# Fitting an antibody Fv to a helical site on a Brucellaceae cytoplasmic protein

This site poses a mixed chemical problem: its helices display aliphatic side chains right beside acidic and basic ones, so a binder has to cover greasy surface without leaving buried charges unpaired. The target is a cytoplasmic protein from Brucellaceae, possibly a single domain of it.

Target: MLSLRQMLDIAIGEVRSMDDLLRKGRMSKPPRPDMWIAQHERIRQHRLQVVKLIEAEIDRRKAEGEAA

Starting Fv: VH: EVQLVESGGGLVQPGGSLRLSCAASGFPLYSYEIHWVRQAPGKGLEWVAYIRKLYGSISYADSVKGRFTISADTSKNTAYLQMNSLRAEDTAVYYCARGPYFRSLSILYWGQGTLVTVSS VL: DIQMTQSPSSLSASVGDRVTITCRASQSISSSLAWYQQKPGKAPKLLIYSTSRLQSGVPSRFSGSRSGTDFTLTISSLQPEDFATYYCQQDDSSYPYVTFGQGTKVEIK

Predicted structure:
Amino acid sequence: MLSLRQMLDIAIGEVRSMDDLLRKGRMSKPPRPDMWIAQHERIRQHRLQVVKLIEAEIDRRKAEGEAA
Amino acid sequence: EVQLVESGGGLVQPGGSLRLSCAASGFPLYSYEIHWVRQAPGKGLEWVAYIRKLYGSISYADSVKGRFTISADTSKNTAYLQMNSLRAEDTAVYYCARGPYFRSLSILYWGQGTLVTVSS
Amino acid sequence: DIQMTQSPSSLSASVGDRVTITCRASQSISSSLAWYQQKPGKAPKLLIYSTSRLQSGVPSRFSGSRSGTDFTLTISSLQPEDFATYYCQQDDSSYPYVTFGQGTKVEIK
């Protein structure tokens, strides 16, 4: 079973892999079409949202520990 | 072992430019907030800027906006501070520093600092 | 912008004394403030994060607390290695910039 920190590491890795893919798509000859770029930017945003959700849960658990 | 090593400091005339480098090792720079914090001789700490590539976020102190540019090259695991239109009040030791793994502005790791002197 | 005002600016104390340093935020921040120790010629060292959490490797004589917009660093029994300058810093992730207090120098009496 993965800890929140392990899940965060994986989720960050997925955002980074999308950044690398987008950079390559913009730099290729010919560049990837605008629709391809837009689609993959949407995927990046979804992956970043997963990171933010895991971060929010880590923050929530810290707040509970402080209240206890 | 986490390390941050600043370089590029020196003597420069007012109005001049200088580029500082922060070579990071022991962690992937992409995932962390990287800060520049300066300290004028005999004075306190002043935050200058940070960058976090994961979020695509950059922030500057008002005192340096428009003159300084923070950037990072993740393939070299290195952050940079481009300083233009330098003034005497920019004279300071400049520290490169890393925040914790997760969204927090607290600063756990500091470099040794590099001295920038702006003088006629 | 949030202003962080430390008091006192300096103090003199003896080994064994209880030392208290206060940092006041100009407006309410969430529960996040950090404390740093800096010795001459050295980079700052993180002591306390998130108001009261002791950083790994920091002696338990250091503690942090909060009352409203007043944050306090306490050294329960001052040691020779504790003579240094101390800074507070807001670390509230709700604000995209960082603010340090002006510092408090702790000197040998």

All structures and outcomes here are determined computationally, not measured by experiment. Numbering is sequential along each chain rather than by an antibody scheme, and binder residues are marked heavy or light. Each mutant is built on the baseline, the best design so far, and compared with it.

## Heavy Tyr30 to Glu and heavy Tyr101 to Lys

Heavy Tyr30, in CDR-H1, lies against target Ile12, Arg16 and Asp19 and hydrogen-bonds to Asp19. Heavy Tyr101, in CDR-H3, covers target Arg5, Leu8 and Ile12 and hydrogen-bonds to Asp9. Making them Glu and Lys is strongly disfavored by the calculation. No reliable pose emerges, perhaps because charged side chains replace rings that covered nonpolar surface.

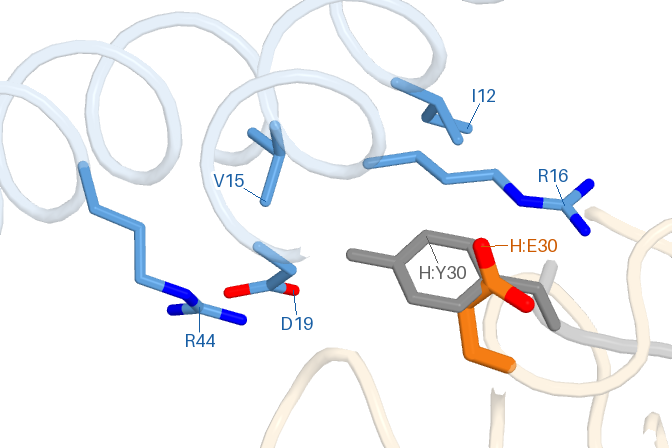
Heavy Tyr30 (gray) to Glu (orange), with target Ile12, Arg16 and Asp19 among the residues in blue. In every panel, a dashed line is a polar contact in that particular model; some don't hold up in repeat predictions, and the text doesn't count them.

## Heavy Arg52 to Phe and heavy Leu54 to Tyr

In CDR-H2, heavy Arg52 forms a salt bridge with target Glu55. Heavy Leu54 sits among target Ile12, Val15 and Leu48, with a backbone hydrogen bond to Arg44. Substituting Phe and Tyr is predicted to impair binding severely. The mutant cannot be placed with confidence; a lost charge pair or a crowded aliphatic patch could be responsible.

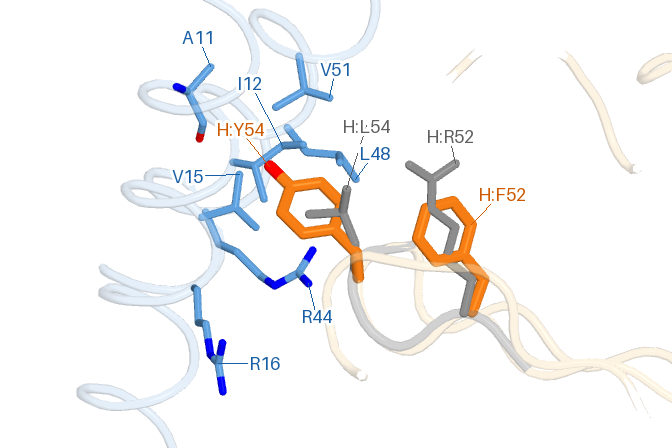
Heavy Arg52 to Phe and Leu54 to Tyr, overlaid on the baseline near target Ile12, Val15 and Leu48.

## Heavy Tyr55 to Leu and heavy Phe102 to Leu

Heavy Tyr55 leans on target Lys52 and hydrogen-bonds to Glu55, while heavy Phe102 rests on target Glu55, Ile58 and Asp59. With leucine at both positions, the mutant comes out far behind in the prediction. Its pose is uncertain, but leucine plausibly cannot replace a broad ring or a hydroxyl.

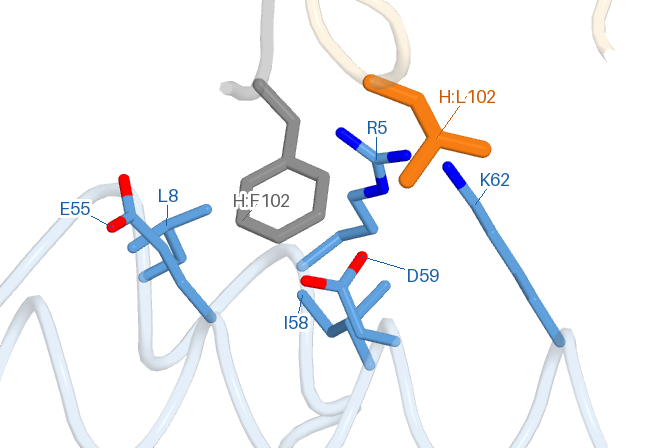
Heavy Phe102 to Leu, overlaid on the baseline near target Glu55, Ile58 and Asp59.

## Heavy Tyr30 to Gln

Here only heavy Tyr30 changes, trading its ring over target Ile12, Arg16 and Asp19 for an amide. This is expected to reduce affinity sharply, and no dependable pose results. Glutamine can still hydrogen-bond, which suggests that the ring's shape and reach matter.

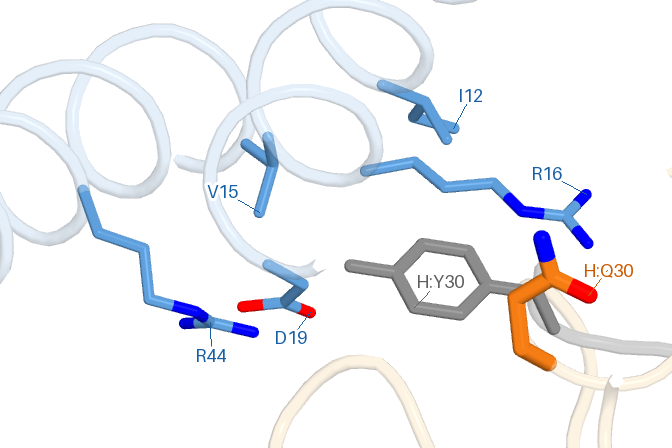
Heavy Tyr30 to Gln, overlaid on the baseline near target Ile12, Arg16 and Asp19.

## Heavy Phe102 to Tyr and light Ser50 to Tyr

Heavy Phe102, beside target Ile58, gains a hydroxyl, and light Ser50, which grazes target Glu66 from CDR-L2, becomes Tyr too. The calculation disfavors the pair. With no trustworthy pose, it is unclear whether the hydroxyl or the added light-chain bulk is to blame.

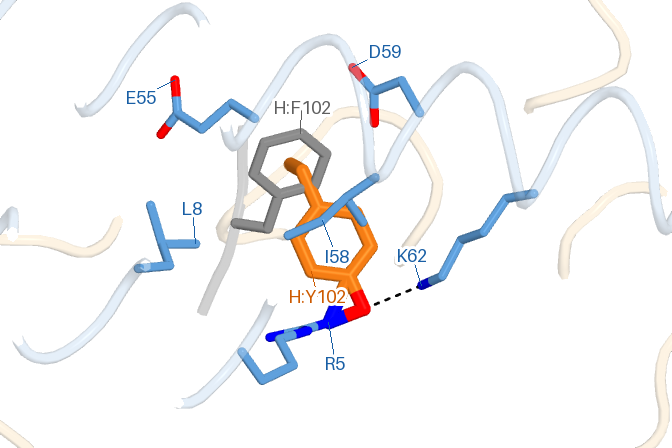
Heavy Phe102 to Tyr, with target Leu8, Glu55 and Ile58.

## Heavy Arg52 to Lys

Heavy Arg52, the partner of target Glu55, becomes a smaller cation. The change is favored by the calculation and enters the baseline. The lysine makes no consistent target contact in this model, so the contacts do not explain the gain.

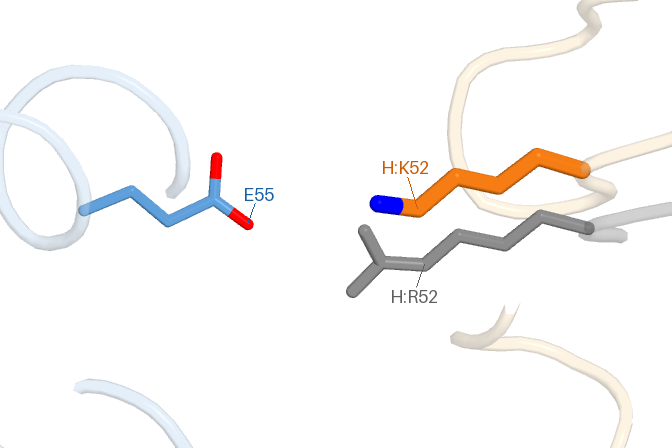
Heavy Arg52 to Lys, with target Glu55.

## Heavy Gly56 to Arg and heavy Leu105 to Phe

Heavy Gly56 only brushes target Arg44, and heavy Leu105 has no regular target partner. Changing them to Arg and Phe is predicted to improve binding, and both are carried forward.

Heavy Arg56 forms salt bridges with target Asp19 and Glu41 and lies against Arg44, while heavy Phe105 stays out of steady contact. The new charge pairs probably outweigh both repulsion from target Arg44 and the contacts lost elsewhere: heavy Lys53's backbone hydrogen bond to that arginine and heavy Tyr55's packing against target Glu55. Neither change is tested alone, however.

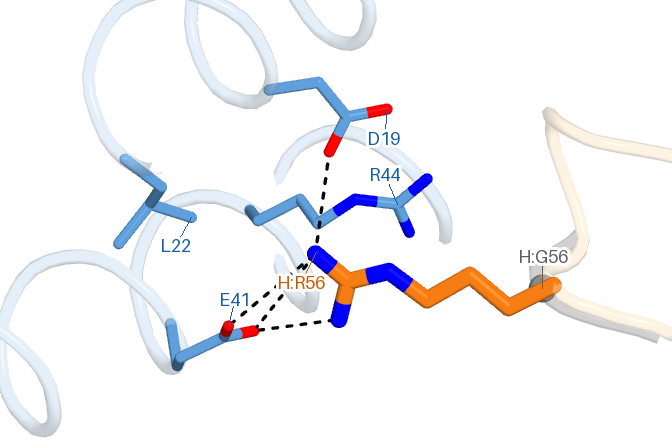
Heavy Gly56 to Arg, with target Asp19, Glu41 and Arg44.

## Heavy Leu54 to Val and heavy Arg56 to Tyr

Heavy Leu54, on target Ile12, Val15 and Leu48, shortens to Val, and the salt-bridging heavy Arg56 becomes Tyr. A large drop in affinity is expected. The valine keeps the backbone hydrogen bond but packs only against target Val15, and the tyrosine hydrogen-bonds to target Asp19 and Arg44. Thinner packing and lost charge pairing may both contribute.

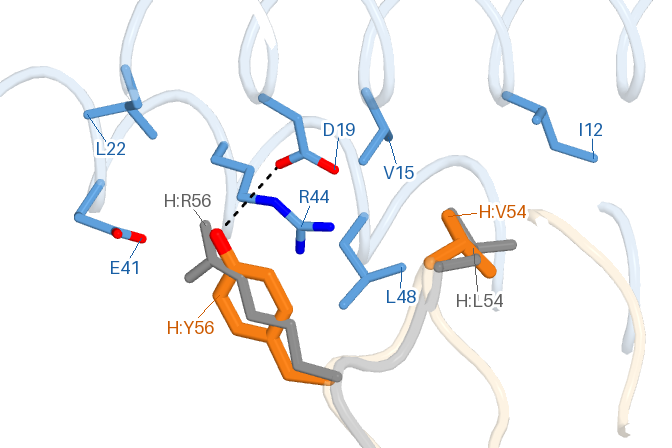
Heavy Leu54 to Val and Arg56 to Tyr, with target Val15, Asp19 and Arg44.

## Heavy Ser31 to Gly and heavy Tyr55 to Val

Heavy Ser31 touches target Ile12, and heavy Tyr55 now rests on target Leu48 while hydrogen-bonding to Glu55. Trimming them to Gly and Val leaves the mutant far behind in the prediction. The glycine loses steady contact and the valine scarcely reaches target Leu48. New packing by heavy Tyr30 on target Val15 and heavy Tyr101 on target Arg5 apparently cannot compensate.

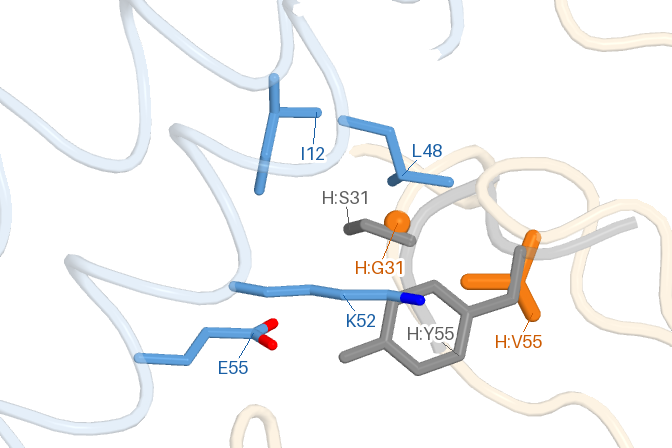
Heavy Ser31 to Gly and Tyr55 to Val, with target Ile12, Leu48 and Glu55.

## Heavy Tyr101 to Gly

In the current baseline, heavy Tyr101 has no persistent target contact. Removing its side chain is heavily disfavored by the calculation, leaving no convincing pose. Direct contacts do not account for this; glycine may make CDR-H3 too flexible.

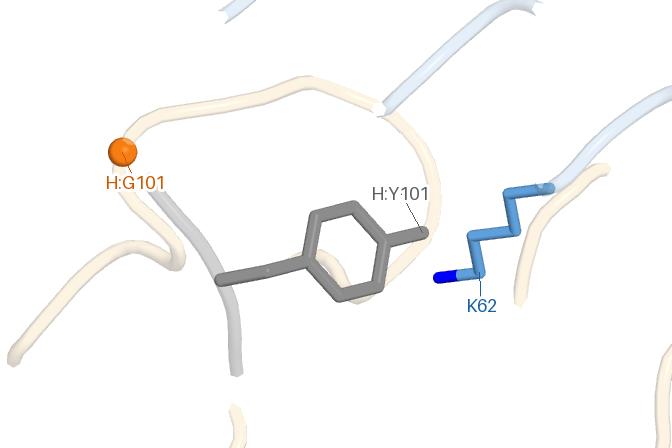
Heavy Tyr101 to Gly, overlaid on the baseline near target Lys62.

## Heavy Tyr30 to Asn and heavy Phe102 to Trp

Heavy Tyr30 covers target Ile12 and Arg16, hydrogen-bonding to Asp19 and the Arg16 backbone. Heavy Phe102 meets target Leu8, Glu55 and Ile58. Asn and Trp in their places are predicted to impair binding greatly. The pose is unresolved. Losing the tyrosine could suffice, as it does with Gln, so tryptophan's own effect is unknown.

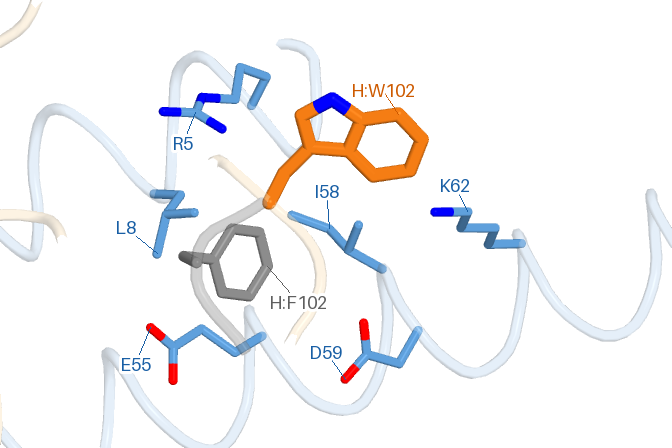
Heavy Phe102 to Trp, overlaid on the baseline near target Leu8, Glu55 and Ile58.

## Heavy Arg103 to Lys and light Arg53 to Tyr

Heavy Arg103 contacts target Glu55 and forms a salt bridge with Asp59, while light Arg53 pairs with target Glu66. With Lys and Tyr instead, predicted affinity falls steeply. The Fv adopts a different pose: light Tyr53 lies on target Met27 and Lys29 and hydrogen-bonds to the Met27 backbone, while heavy Lys103 skims target Arg23. The original salt bridges may have helped orient the Fv.

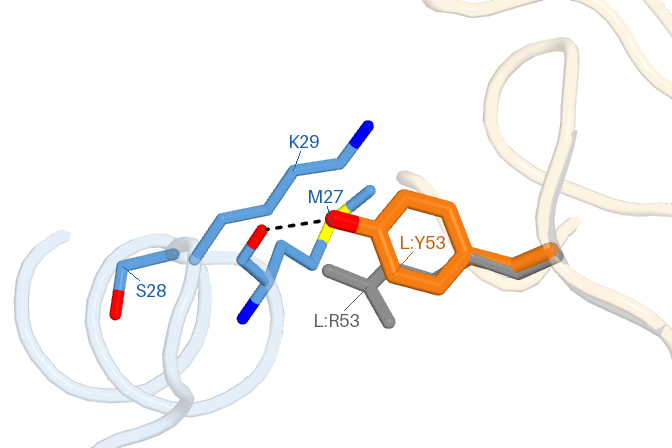
Light Arg53 to Tyr near target Met27, Ser28 and Lys29, with the baseline laid onto the mutant's pose.

## Heavy Leu29 to Val and heavy Leu54 to Ile

Heavy Leu29, which lacks a stable target contact, becomes Val, and heavy Leu54, on target Ile12, Val15 and Leu48, becomes Ile. This mutant comes out ahead in the prediction and becomes the baseline.

Heavy Ile54 keeps the leucine's contacts and adds target Val51, and heavy Lys52 gains a salt bridge with target Glu55. Isoleucine's branching may fit the patch better, with the length that valine lacks there. Heavy Val29 remains outside the interface, though it could contribute indirectly.

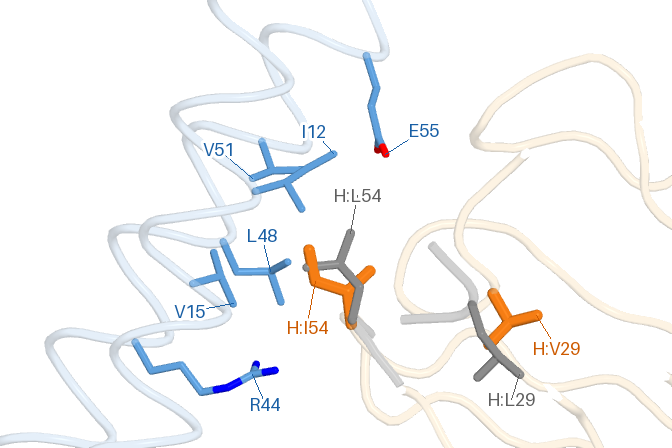
Heavy Leu29 to Val and Leu54 to Ile, with target Ile12, Val15, Leu48 and Val51.

## Heavy Tyr55 to Phe and heavy Tyr101 to Lys

Heavy Tyr55 spans target Leu48 and Lys52 and hydrogen-bonds to Glu55; heavy Tyr101 now touches target Asp59. Swapping them for Phe and Lys is strongly disfavored by the calculation, which yields no reliable pose. The missing hydroxyl may matter, but so may the loss of the heavy Tyr101 ring.

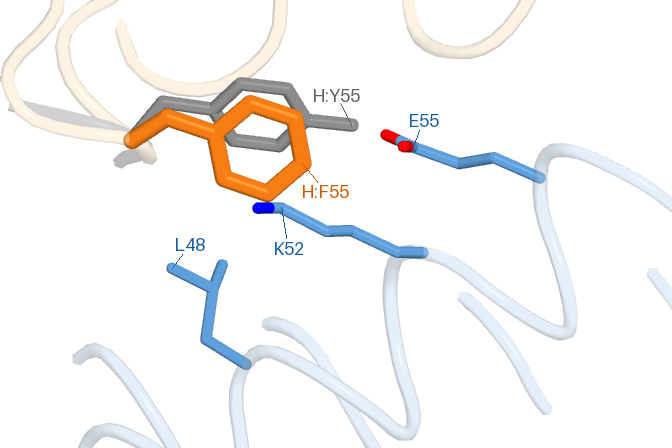
Heavy Tyr55 to Phe, overlaid on the baseline near target Leu48, Lys52 and Glu55.

## Heavy Tyr101 to Gln and heavy Phe102 to Leu

Heavy Tyr101 sits on target Asp59, and heavy Phe102 on target Arg5, Leu8, Glu55 and Ile58. Replacing them with Gln and Leu is expected to reduce affinity by a wide margin. No pose is well defined, consistent with CDR-H3 needing its rings for shape or packing.

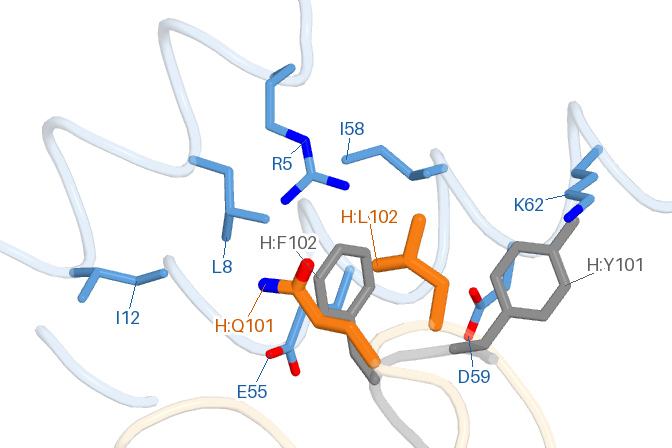
Heavy Tyr101 to Gln and Phe102 to Leu, overlaid on the baseline near target Leu8, Ile58 and Asp59.

## Heavy Pro28 to Ser

Heavy Pro28, in CDR-H1, makes no lasting contact with the target. Serine leaves predicted binding about the same, so the baseline keeps proline. The new side chain just grazes target Arg16, probably too lightly to matter.

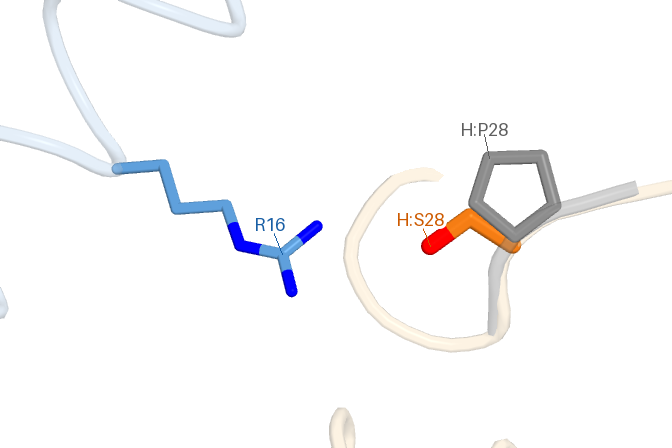
Heavy Pro28 to Ser, with target Arg16.

## What this target wants from a binder

The best design carries heavy Leu29 to Val, Arg52 to Lys, Leu54 to Ile, Gly56 to Arg and Leu105 to Phe, and comes out far ahead of the start in the prediction.

Final Fv: VH: EVQLVESGGGLVQPGGSLRLSCAASGFPVYSYEIHWVRQAPGKGLEWVAYIKKIYRSISYADSVKGRFTISADTSKNTAYLQMNSLRAEDTAVYYCARGPYFRSFSILYWGQGTLVTVSS VL: DIQMTQSPSSLSASVGDRVTITCRASQSISSSLAWYQQKPGKAPKLLIYSTSRLQSGVPSRFSGSRSGTDFTLTISSLQPEDFATYYCQQDDSSYPYVTFGQGTKVEIK

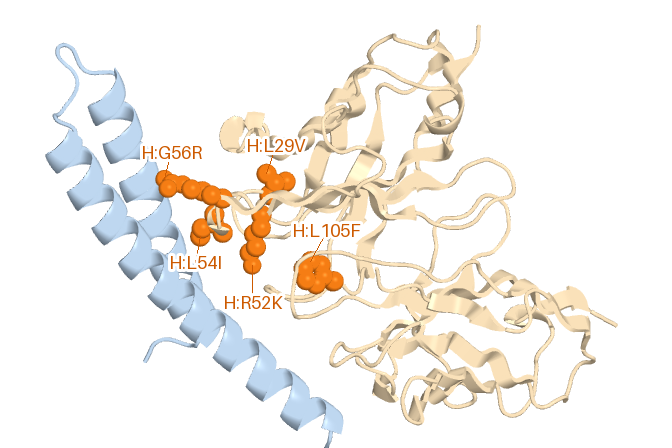
The final complex, with the target pale blue, the binder pale orange and the changed side chains as orange spheres.

The predictions favor an interface carried mainly by the heavy chain, with heavy Ile54 on the aliphatic patch of target Ile12, Val15, Leu48 and Val51. Around it they favor cations that reach target acids: heavy Arg56 for Asp19 and Glu41, and heavy Lys52 for Glu55. Of these, only the lysine's benefit is isolated.

They also favor keeping the rings: heavy Tyr30 and Tyr55, which combine packing with hydrogen bonds to target Asp19 and Glu55, heavy Phe102 against target Leu8 and Ile58, and heavy Tyr101 despite its shifting contacts. Single changes support this for heavy Tyr30 and Tyr101.

The calculations argue against replacing those rings with small, aliphatic or charged residues. On the less direct evidence of paired changes, they also discourage shrinking or enlarging heavy position 54 and exchanging salt-bridging arginines for aromatics.